Researcher: The target is an HPt domain-containing protein from Thiotrichales.

Target sequence: MMNILNEPSLDNAALAALKEATEEMFPEIIAVYLEDTPKRLALLQMAFDKNDIKAIQEEAHCLKGSSSNIGVLKLSKIFGEIERLSKNGTITNQNEYIQHAFSEFGHIQKSLIDFT

Starting antibody Fv, numbered sequentially along each chain: VH: DVQLQESGPSLVKPSQTLSLTCSVTGDSITLYEWSWIRKFPGNRLEYMGYVDEKGETGYNPSLKSRISITRDTSKNQYYLDLNSVTTEDTATYYCANEDFDYWGQGTLVTVSA VL: DIVLTQSPATLSVTPGNSVSLSCRASQSVLGFLHWYQQKSHESPRLLIKFAMARNSGIPSRFSGSGSGTDFTLSINSVETEDFGMYFCQQSFLGIITFGGGTKLEIK

This is the structural model for those sequences.
Amino acid sequence: MMNILNEPSLDNAALAALKEATEEMFPEIIAVYLEDTPKRLALLQMAFDKNDIKAIQEEAHCLKGSSSNIGVLKLSKIFGEIERLSKNGTITNQNEYIQHAFSEFGHIQKSLIDFT
Amino acid sequence: DVQLQESGPSLVKPSQTLSLTCSVTGDSITLYEWSWIRKFPGNRLEYMGYVDEKGETGYNPSLKSRISITRDTSKNQYYLDLNSVTTEDTATYYCANEDFDYWGQGTLVTVSA
Amino acid sequence: DIVLTQSPATLSVTPGNSVSLSCRASQSVLGFLHWYQQKSHESPRLLIKFAMARNSGIPSRFSGSGSGTDFTLSINSVETEDFGMYFCQQSFLGIITFGGGTKLEIK
Repeated sequence: MMNILNEPSLDNAALAALKEATEEMFPEIIAVYLEDTPKRLALLQMAFDKNDIKAIQEEAHCLKGSSSNIGVLKLSKIFGEIERLSKNGTITNQNEYIQHAFSEFGHIQKSLIDFT
Repeated sequence: DVQLQESGPSLVKPSQTLSLTCSVTGDSITLYEWSWIRKFPGNRLEYMGYVDEKGETGYNPSLKSRISITRDTSKNQYYLDLNSVTTEDTATYYCANEDFDYWGQGTLVTVSA
Repeated sequence: DIVLTQSPATLSVTPGNSVSLSCRASQSVLGFLHWYQQKSHESPRLLIKFAMARNSGIPSRFSGSGSGTDFTLSINSVETEDFGMYFCQQSFLGIITFGGGTKLEIK
């Protein structure tokens, strides 16, 4: 947890490269991420509340992938850790990671929009 | 275990400046964004503005040049100044953290001659 | 500014019955819509974040749904402790705004 919290929120170089490569589509890519991510975070929280380790793995994996694809760096690493812990059958401290993910997502949404 | 507490006068005269303090314990104000919100008689909530981890601010356009939010990192406090108040500024004032999951208890400020 | 319109303004319910509270945004806020409860003489309490996610410690009888412009807070089997004010709040682009509130009262 401590090393992840010190990571930058965004990979600015990756975001800039994505913006350049996708041109006029970049705002839509960001909008889709901002729309889908809270839905998946809610599913992740529900899976944790039900102690459904397989569902936790699946949602964390999807969230990690979508975050890394656009350069949302700290979130990608948080979701990666949730996924890793789930594969080991460990759910201790996962709610702490999930709460940090909600907080980080709320924190970075303005920065993502500012890139568009 | 973050705790916030508002303090300041409960009565302010029209045309004066309303000044409030939010004292924060359990976390450093340099790490997150911190906000002021008010609730008018009749239960209407209004977001007033914030100061972020870099000390930069953003304000509700409806308050424009009347509002100032500042902080003192050595005291772990942040402040609200609202200039040129009228009776319409009578409200309960709250401070809150970035995620709005921690709020102060609120302080009623009455603006009256 | 994004205007949030809550309806009804007042909702009377007998404990044990279920209710739904509406919040409509003047333009899309995606999923950046949050729900609060405020009882008399208390500070607002975050219930639902990001349209659907219950905050820590919130009972499962509370649920949220919706995206874009139309959002619903549902309370299954209302308990006597649930009476009070309910507010929606958006955190999408621009300044944060709150709905006008729904008062949930005993029938």

Modeller: All structures and binding outcomes here are computed predictions, not measurements.

Researcher: With H: and L: marking the antibody's heavy and light chains, and target residues unprefixed, is the effect of H:D99E/L:A53M/L:S91Y on affinity positive, negative, or null?

Modeller: Strongly negative, by prediction. Originally, H:Asp99 hydrogen-bonds to Ser103, L:Ser91 has a backbone hydrogen bond with Gln109, and L:Ala53 sits against Ala42 and Phe102. The variant cannot be placed reliably. All three side chains grow, so crowding is plausible.

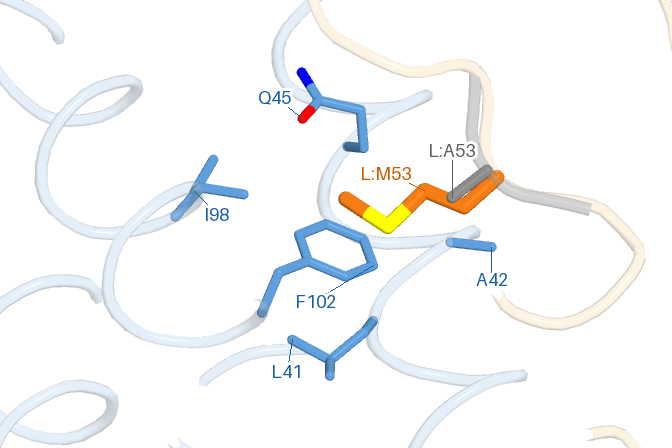
L:A53M on the starting pose near Ala42 and Phe102, with the old side chain gray, the new orange and target residues blue. Each close-up shows one of several predicted models, with close polar atoms joined by dashes; the text follows the consensus of the predictions, so the two can differ.

Researcher: Is H:Y50D/H:E98L/L:S91N a stronger binder than the starting design, or a weaker one?

Modeller: Neither; predicted binding is about equal. Hydrogen bonds from H:Tyr50 to Lys110 and H:Glu98 to His107 disappear, while L:Asn91 keeps the backbone bond to Gln109. New bonds from H:Glu33 to His107 and the L:Leu93 backbone to Gln109 may compensate. The starting design remains the current lead.

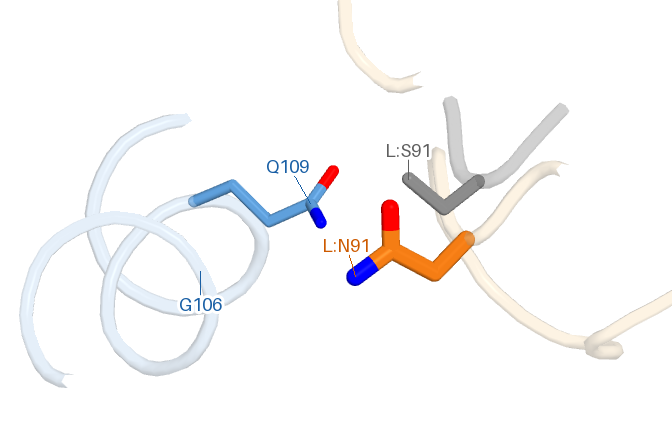
L:S91N beside Gly106 and Gln109.

Researcher: Should I expect H:E98R/L:F32L to boost binding?

Modeller: No, expect a steep decline, with no dependable pose. Arginine reverses the charge of the residue bonded to His107, and leucine replaces a ring lying against Leu34, Phe105 and Gln109. Either could be responsible.

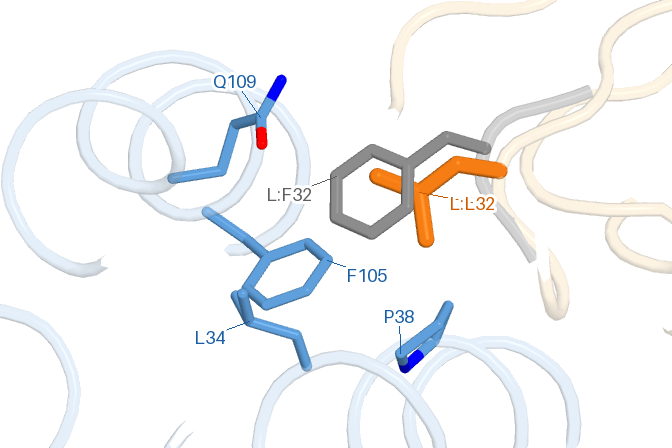
L:F32L on the starting pose near Leu34, Phe105 and Gln109.

Researcher: Does L:F50R/L:L93I loosen the hold on the target?

Modeller: Yes, the predicted hold is much weaker, and the placement uncertain. In the current lead, L:Phe50 nestles among Pro38, Phe102 and Phe105, while L:Leu93 meets Ile113. A charge probably suits that nonpolar cluster poorly, though isoleucine's effect cannot be separated.

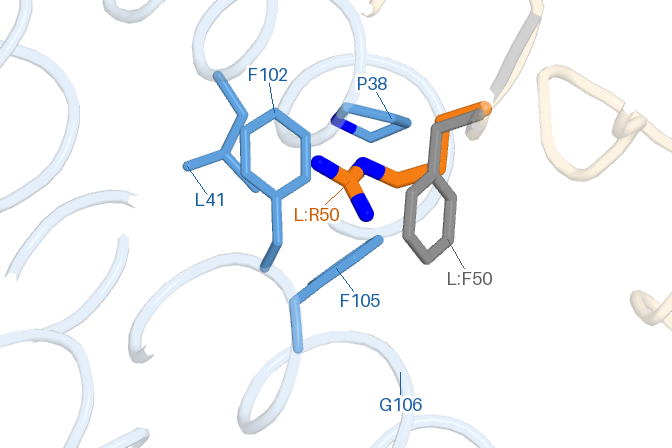
L:F50R on the starting pose near Pro38, Phe102 and Phe105.

Researcher: Which way does L:F50L/L:S91A move affinity, if at all?

Modeller: Sharply down in the prediction, with no convincing complex. Alanine could still make the backbone bond to Gln109, so I suspect leucine, although hydrophobic, cannot cover the surface that the L:Phe50 ring does.

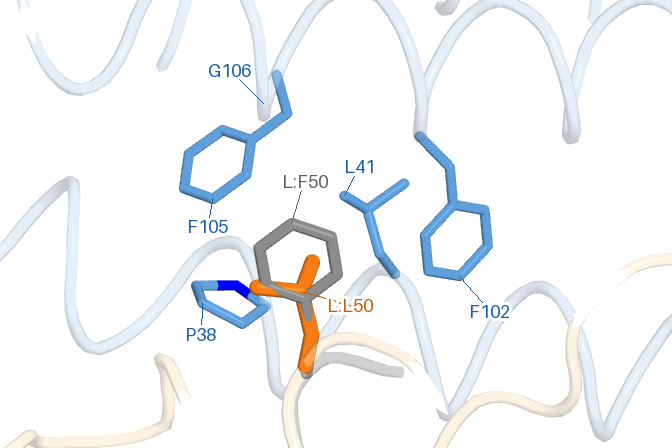
L:F50L beside Pro38, Phe102 and Phe105.

Researcher: Is H:D99G/L:L30R/L:F32A stronger or weaker than the current lead?

Modeller: Far weaker, as modelled, and its position is unresolved. Glycine removes the side chain bonded to Ser103. L:Leu30 and L:Phe32 in CDR-L1 both cover Leu34, so charging one and truncating the other may undo that hydrophobic contact.

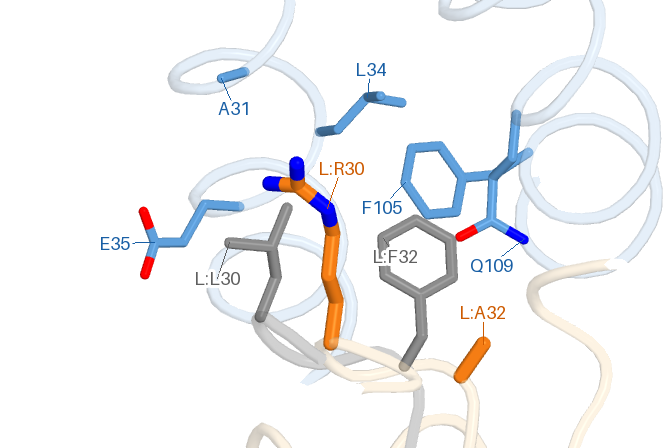
L:L30R/L:F32A near Leu34, Glu35 and Phe105.

Researcher: Is H:D101S/L:F92W likely to improve binding?

Modeller: Yes, a gain is predicted, and this becomes the current lead. Where L:Phe92 in CDR-L3 meets only Ile113, the larger tryptophan also reaches Leu34 and Gln109, with a backbone bond to the latter. L:Leu30 gains contact with Glu35 and L:Ser56 bonds to Asn95, while L:Ser91 loses its bond and H:Asp99 its packing against Ser103. The broader ring plausibly helps, but H:Ser101, despite lacking steady target contact, may contribute.

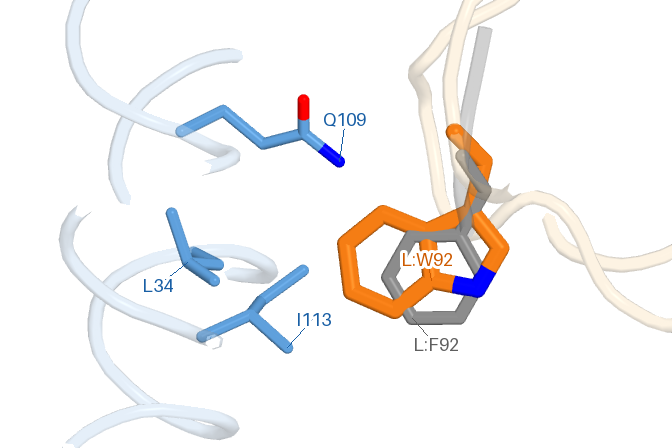
L:F92W beside Leu34, Gln109 and Ile113.

Researcher: Does L:K49L/L:A53D weaken the hold?

Modeller: Yes, greatly, according to the prediction, which finds no reliable pose. The framework residue L:Lys49 bonds to Gln99 and lies against Phe102. Leucine cannot make that bond, and aspartate would bring a charge against nonpolar Ala42 and Phe102.

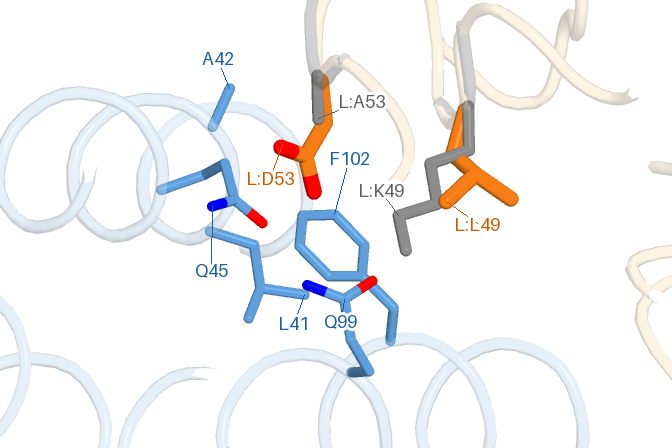
L:K49L/L:A53D on the earlier pose near Ala42, Gln99 and Phe102.

Researcher: Is the effect of H:E56K/L:M52L positive, negative, or null?

Modeller: Strongly positive for predicted affinity, making this the current lead. L:Leu52 rests against Lys39 and Ala42 just as methionine does, and neither H:Glu56 nor H:Lys56 steadily touches the target. The contacts do not explain the gain.

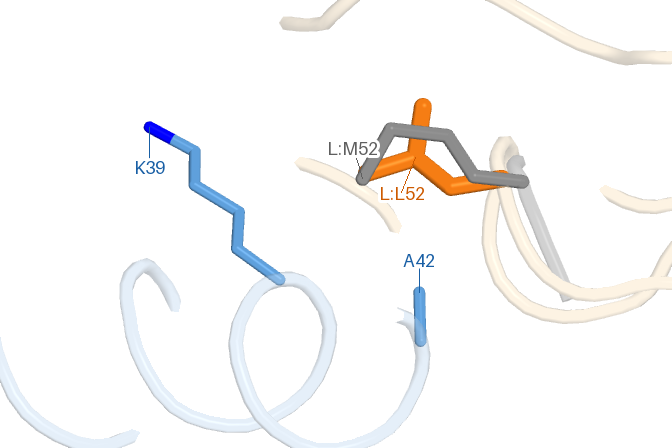
L:M52L beside Lys39 and Ala42.

Researcher: Which describes H:T30A/H:E33Q/L:I95P, a stronger binder or a weaker one?

Modeller: A stronger one in the prediction, so it becomes the current lead. None of these positions has a steady target contact before or after. Proline might stiffen CDR-L3, but that is conjecture.

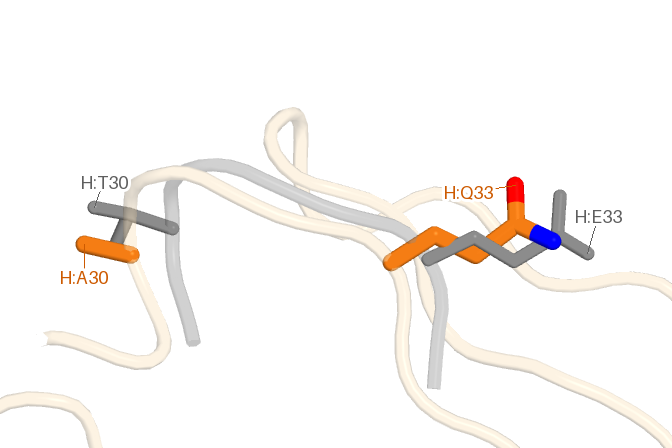
H:T30A/H:E33Q, with no target residue near enough to draw.

Researcher: Should I expect a boost from H:E53V/L:K49R/L:S91E?

Modeller: No, expect a decline. L:Arg49 keeps lysine's contacts with Gln99 and Phe102, L:Glu91 makes a backbone bond to Gln109, and L:Phe50 gains Gly106. However, H:Glu53's faint contact with His107 goes, as does L:Leu30's with Glu35. These exchanges reveal no clear cause.

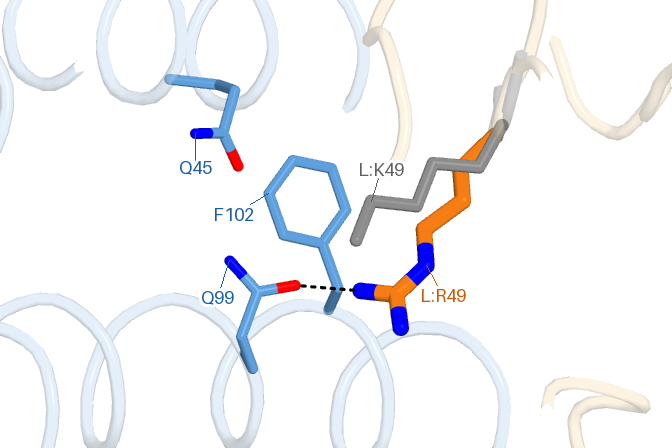
L:K49R beside Gln99 and Phe102.

Researcher: Does H:D99N/L:F32N reduce the hold?

Modeller: Yes, the modelled hold is reduced. H:Asn99 preserves the bond to Ser103, but L:Asn32 trades the ring's packing for a hydrogen bond to Gln109. L:Leu30 stops packing against Leu34 and Glu35, and H:Glu98 against His107. Gains between L:Phe50 and Gly106, and L:Ser56 and Asn95, apparently cannot make up the difference.

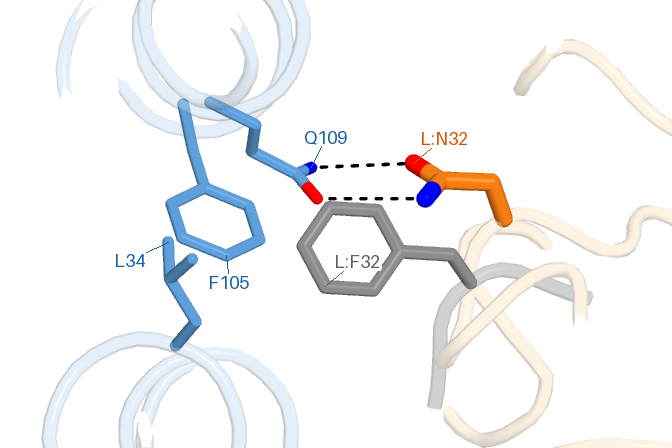
L:F32N beside Leu34, Phe105 and Gln109.

Researcher: Does L:L30N/L:S56G/L:S91R raise affinity, lower it, or leave it alone?

Modeller: It lowers predicted affinity. L:Leu30 covers Leu34 and Glu35, whereas polar asparagine only grazes Leu34. Glycine drops faint contacts with Asn95 and Gln99, and L:Arg91, like serine, just brushes Gln109. Lost hydrophobic packing seems the likeliest cause.

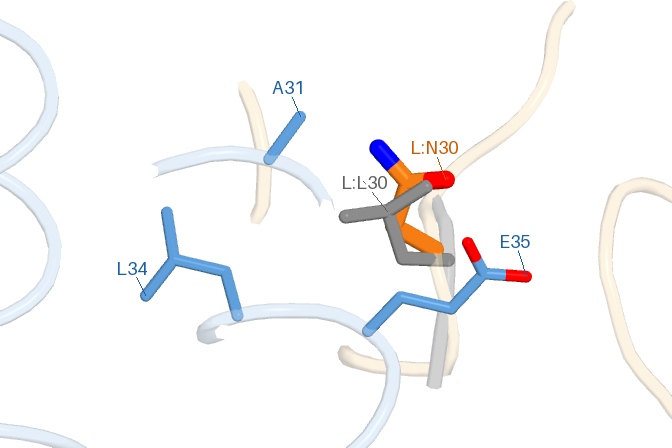
L:L30N beside Leu34 and Glu35.

Researcher: Does H:D99S/L:L93G bind more strongly or more weakly?

Modeller: Neither; predicted binding is about the same, and the current lead stays. The hydrogen bond to Ser103 fades to a glancing contact, and L:Leu93's light touch on Ile113 vanishes. Both interactions appear dispensable here.

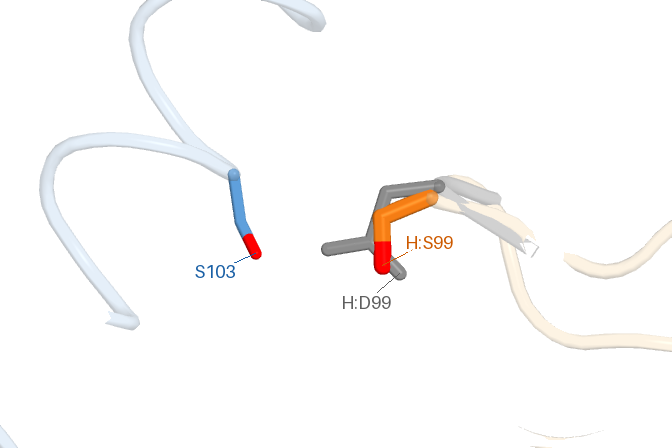
H:D99S beside Ser103.

Researcher: Would L:F32L/L:F50L boost binding?

Modeller: No, expect a large drop, without a trustworthy pose. The two rings share Phe105 and extend to Leu34, Pro38 and Phe102. Leucines keep the nonpolar character, which suggests that size or flat aromatic shape matters too.

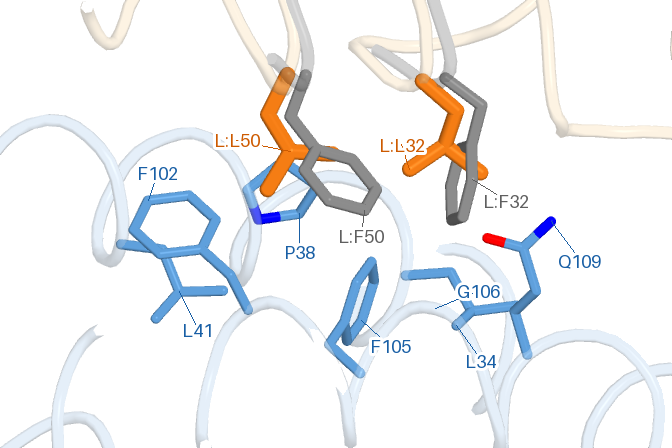
L:F32L/L:F50L near Leu34, Pro38, Phe102 and Phe105.

Researcher: Does L:A53P/L:R54Q loosen the grip?

Modeller: Yes, the predicted grip is far weaker, and no clear arrangement emerges. In the current lead, L:Arg54 forms a salt bridge with Asp49, which neutral glutamine cannot reproduce. Proline may also distort CDR-L2 where alanine fits against Ala42 and Phe102.

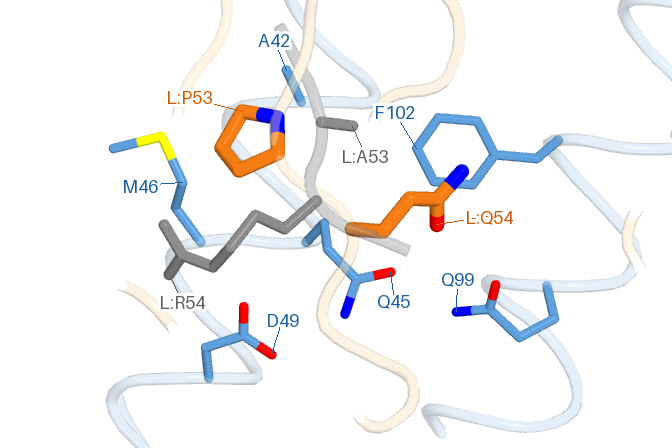
L:A53P/L:R54Q on the earlier pose near Ala42, Asp49 and Phe102.

Researcher: Is L:L30V/L:A53L/L:W92S positive, negative, or null for affinity?

Modeller: Strongly negative, as computed, with the pose in doubt. Serine removes the ring spanning Leu34, Gln109 and Ile113, valine shortens the reach toward Leu34 and Glu35, and leucine may crowd Ala42 and Phe102. Any could contribute.

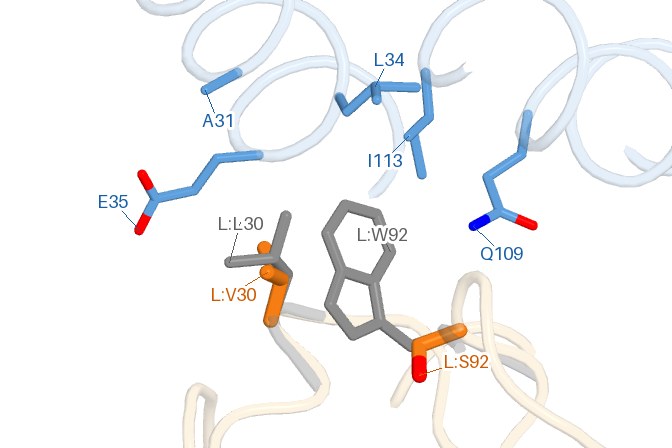
L:L30V/L:W92S on the earlier pose near Leu34, Glu35, Gln109 and Ile113.

Researcher: Which design is best overall?

Modeller: The one carrying H:T30A/H:E33Q/H:E56K/H:D101S/L:M52L/L:F92W/L:I95P. It is predicted to bind far better than the start, with a confidently modelled interface.

Its sequence: VH: DVQLQESGPSLVKPSQTLSLTCSVTGDSIALYQWSWIRKFPGNRLEYMGYVDEKGKTGYNPSLKSRISITRDTSKNQYYLDLNSVTTEDTATYYCANEDFSYWGQGTLVTVSA VL: DIVLTQSPATLSVTPGNSVSLSCRASQSVLGFLHWYQQKSHESPRLLIKFALARNSGIPSRFSGSGSGTDFTLSINSVETEDFGMYFCQQSWLGPITFGGGTKLEIK

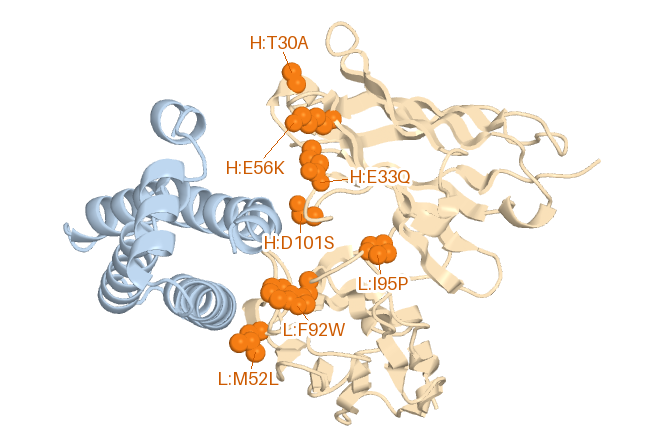
The final complex, with the target pale blue, the binder pale orange and side chains that differ from the start as orange spheres.

Researcher: What does this target want from a binder?

Modeller: The predictions favor broad nonpolar coverage of its helices, mainly by the light chain: aromatic L:Phe32 and L:Phe50 around Phe105, a large ring at L:Trp92, and leucines at L:Leu30 and L:Leu52. Small L:Ala53 fits against Ala42 and Phe102. Polar contacts complete the interface, from L:Lys49 to Gln99, L:Arg54 to Asp49 and H:Glu98 to His107, although the heavy chain's hydrogen bonds look replaceable.

They disfavor shrinking or charging those rings, making L:Leu30 polar, and putting bulk, charge or proline in place of L:Ala53. Because every variant combines mutations, each single-position preference remains an inference.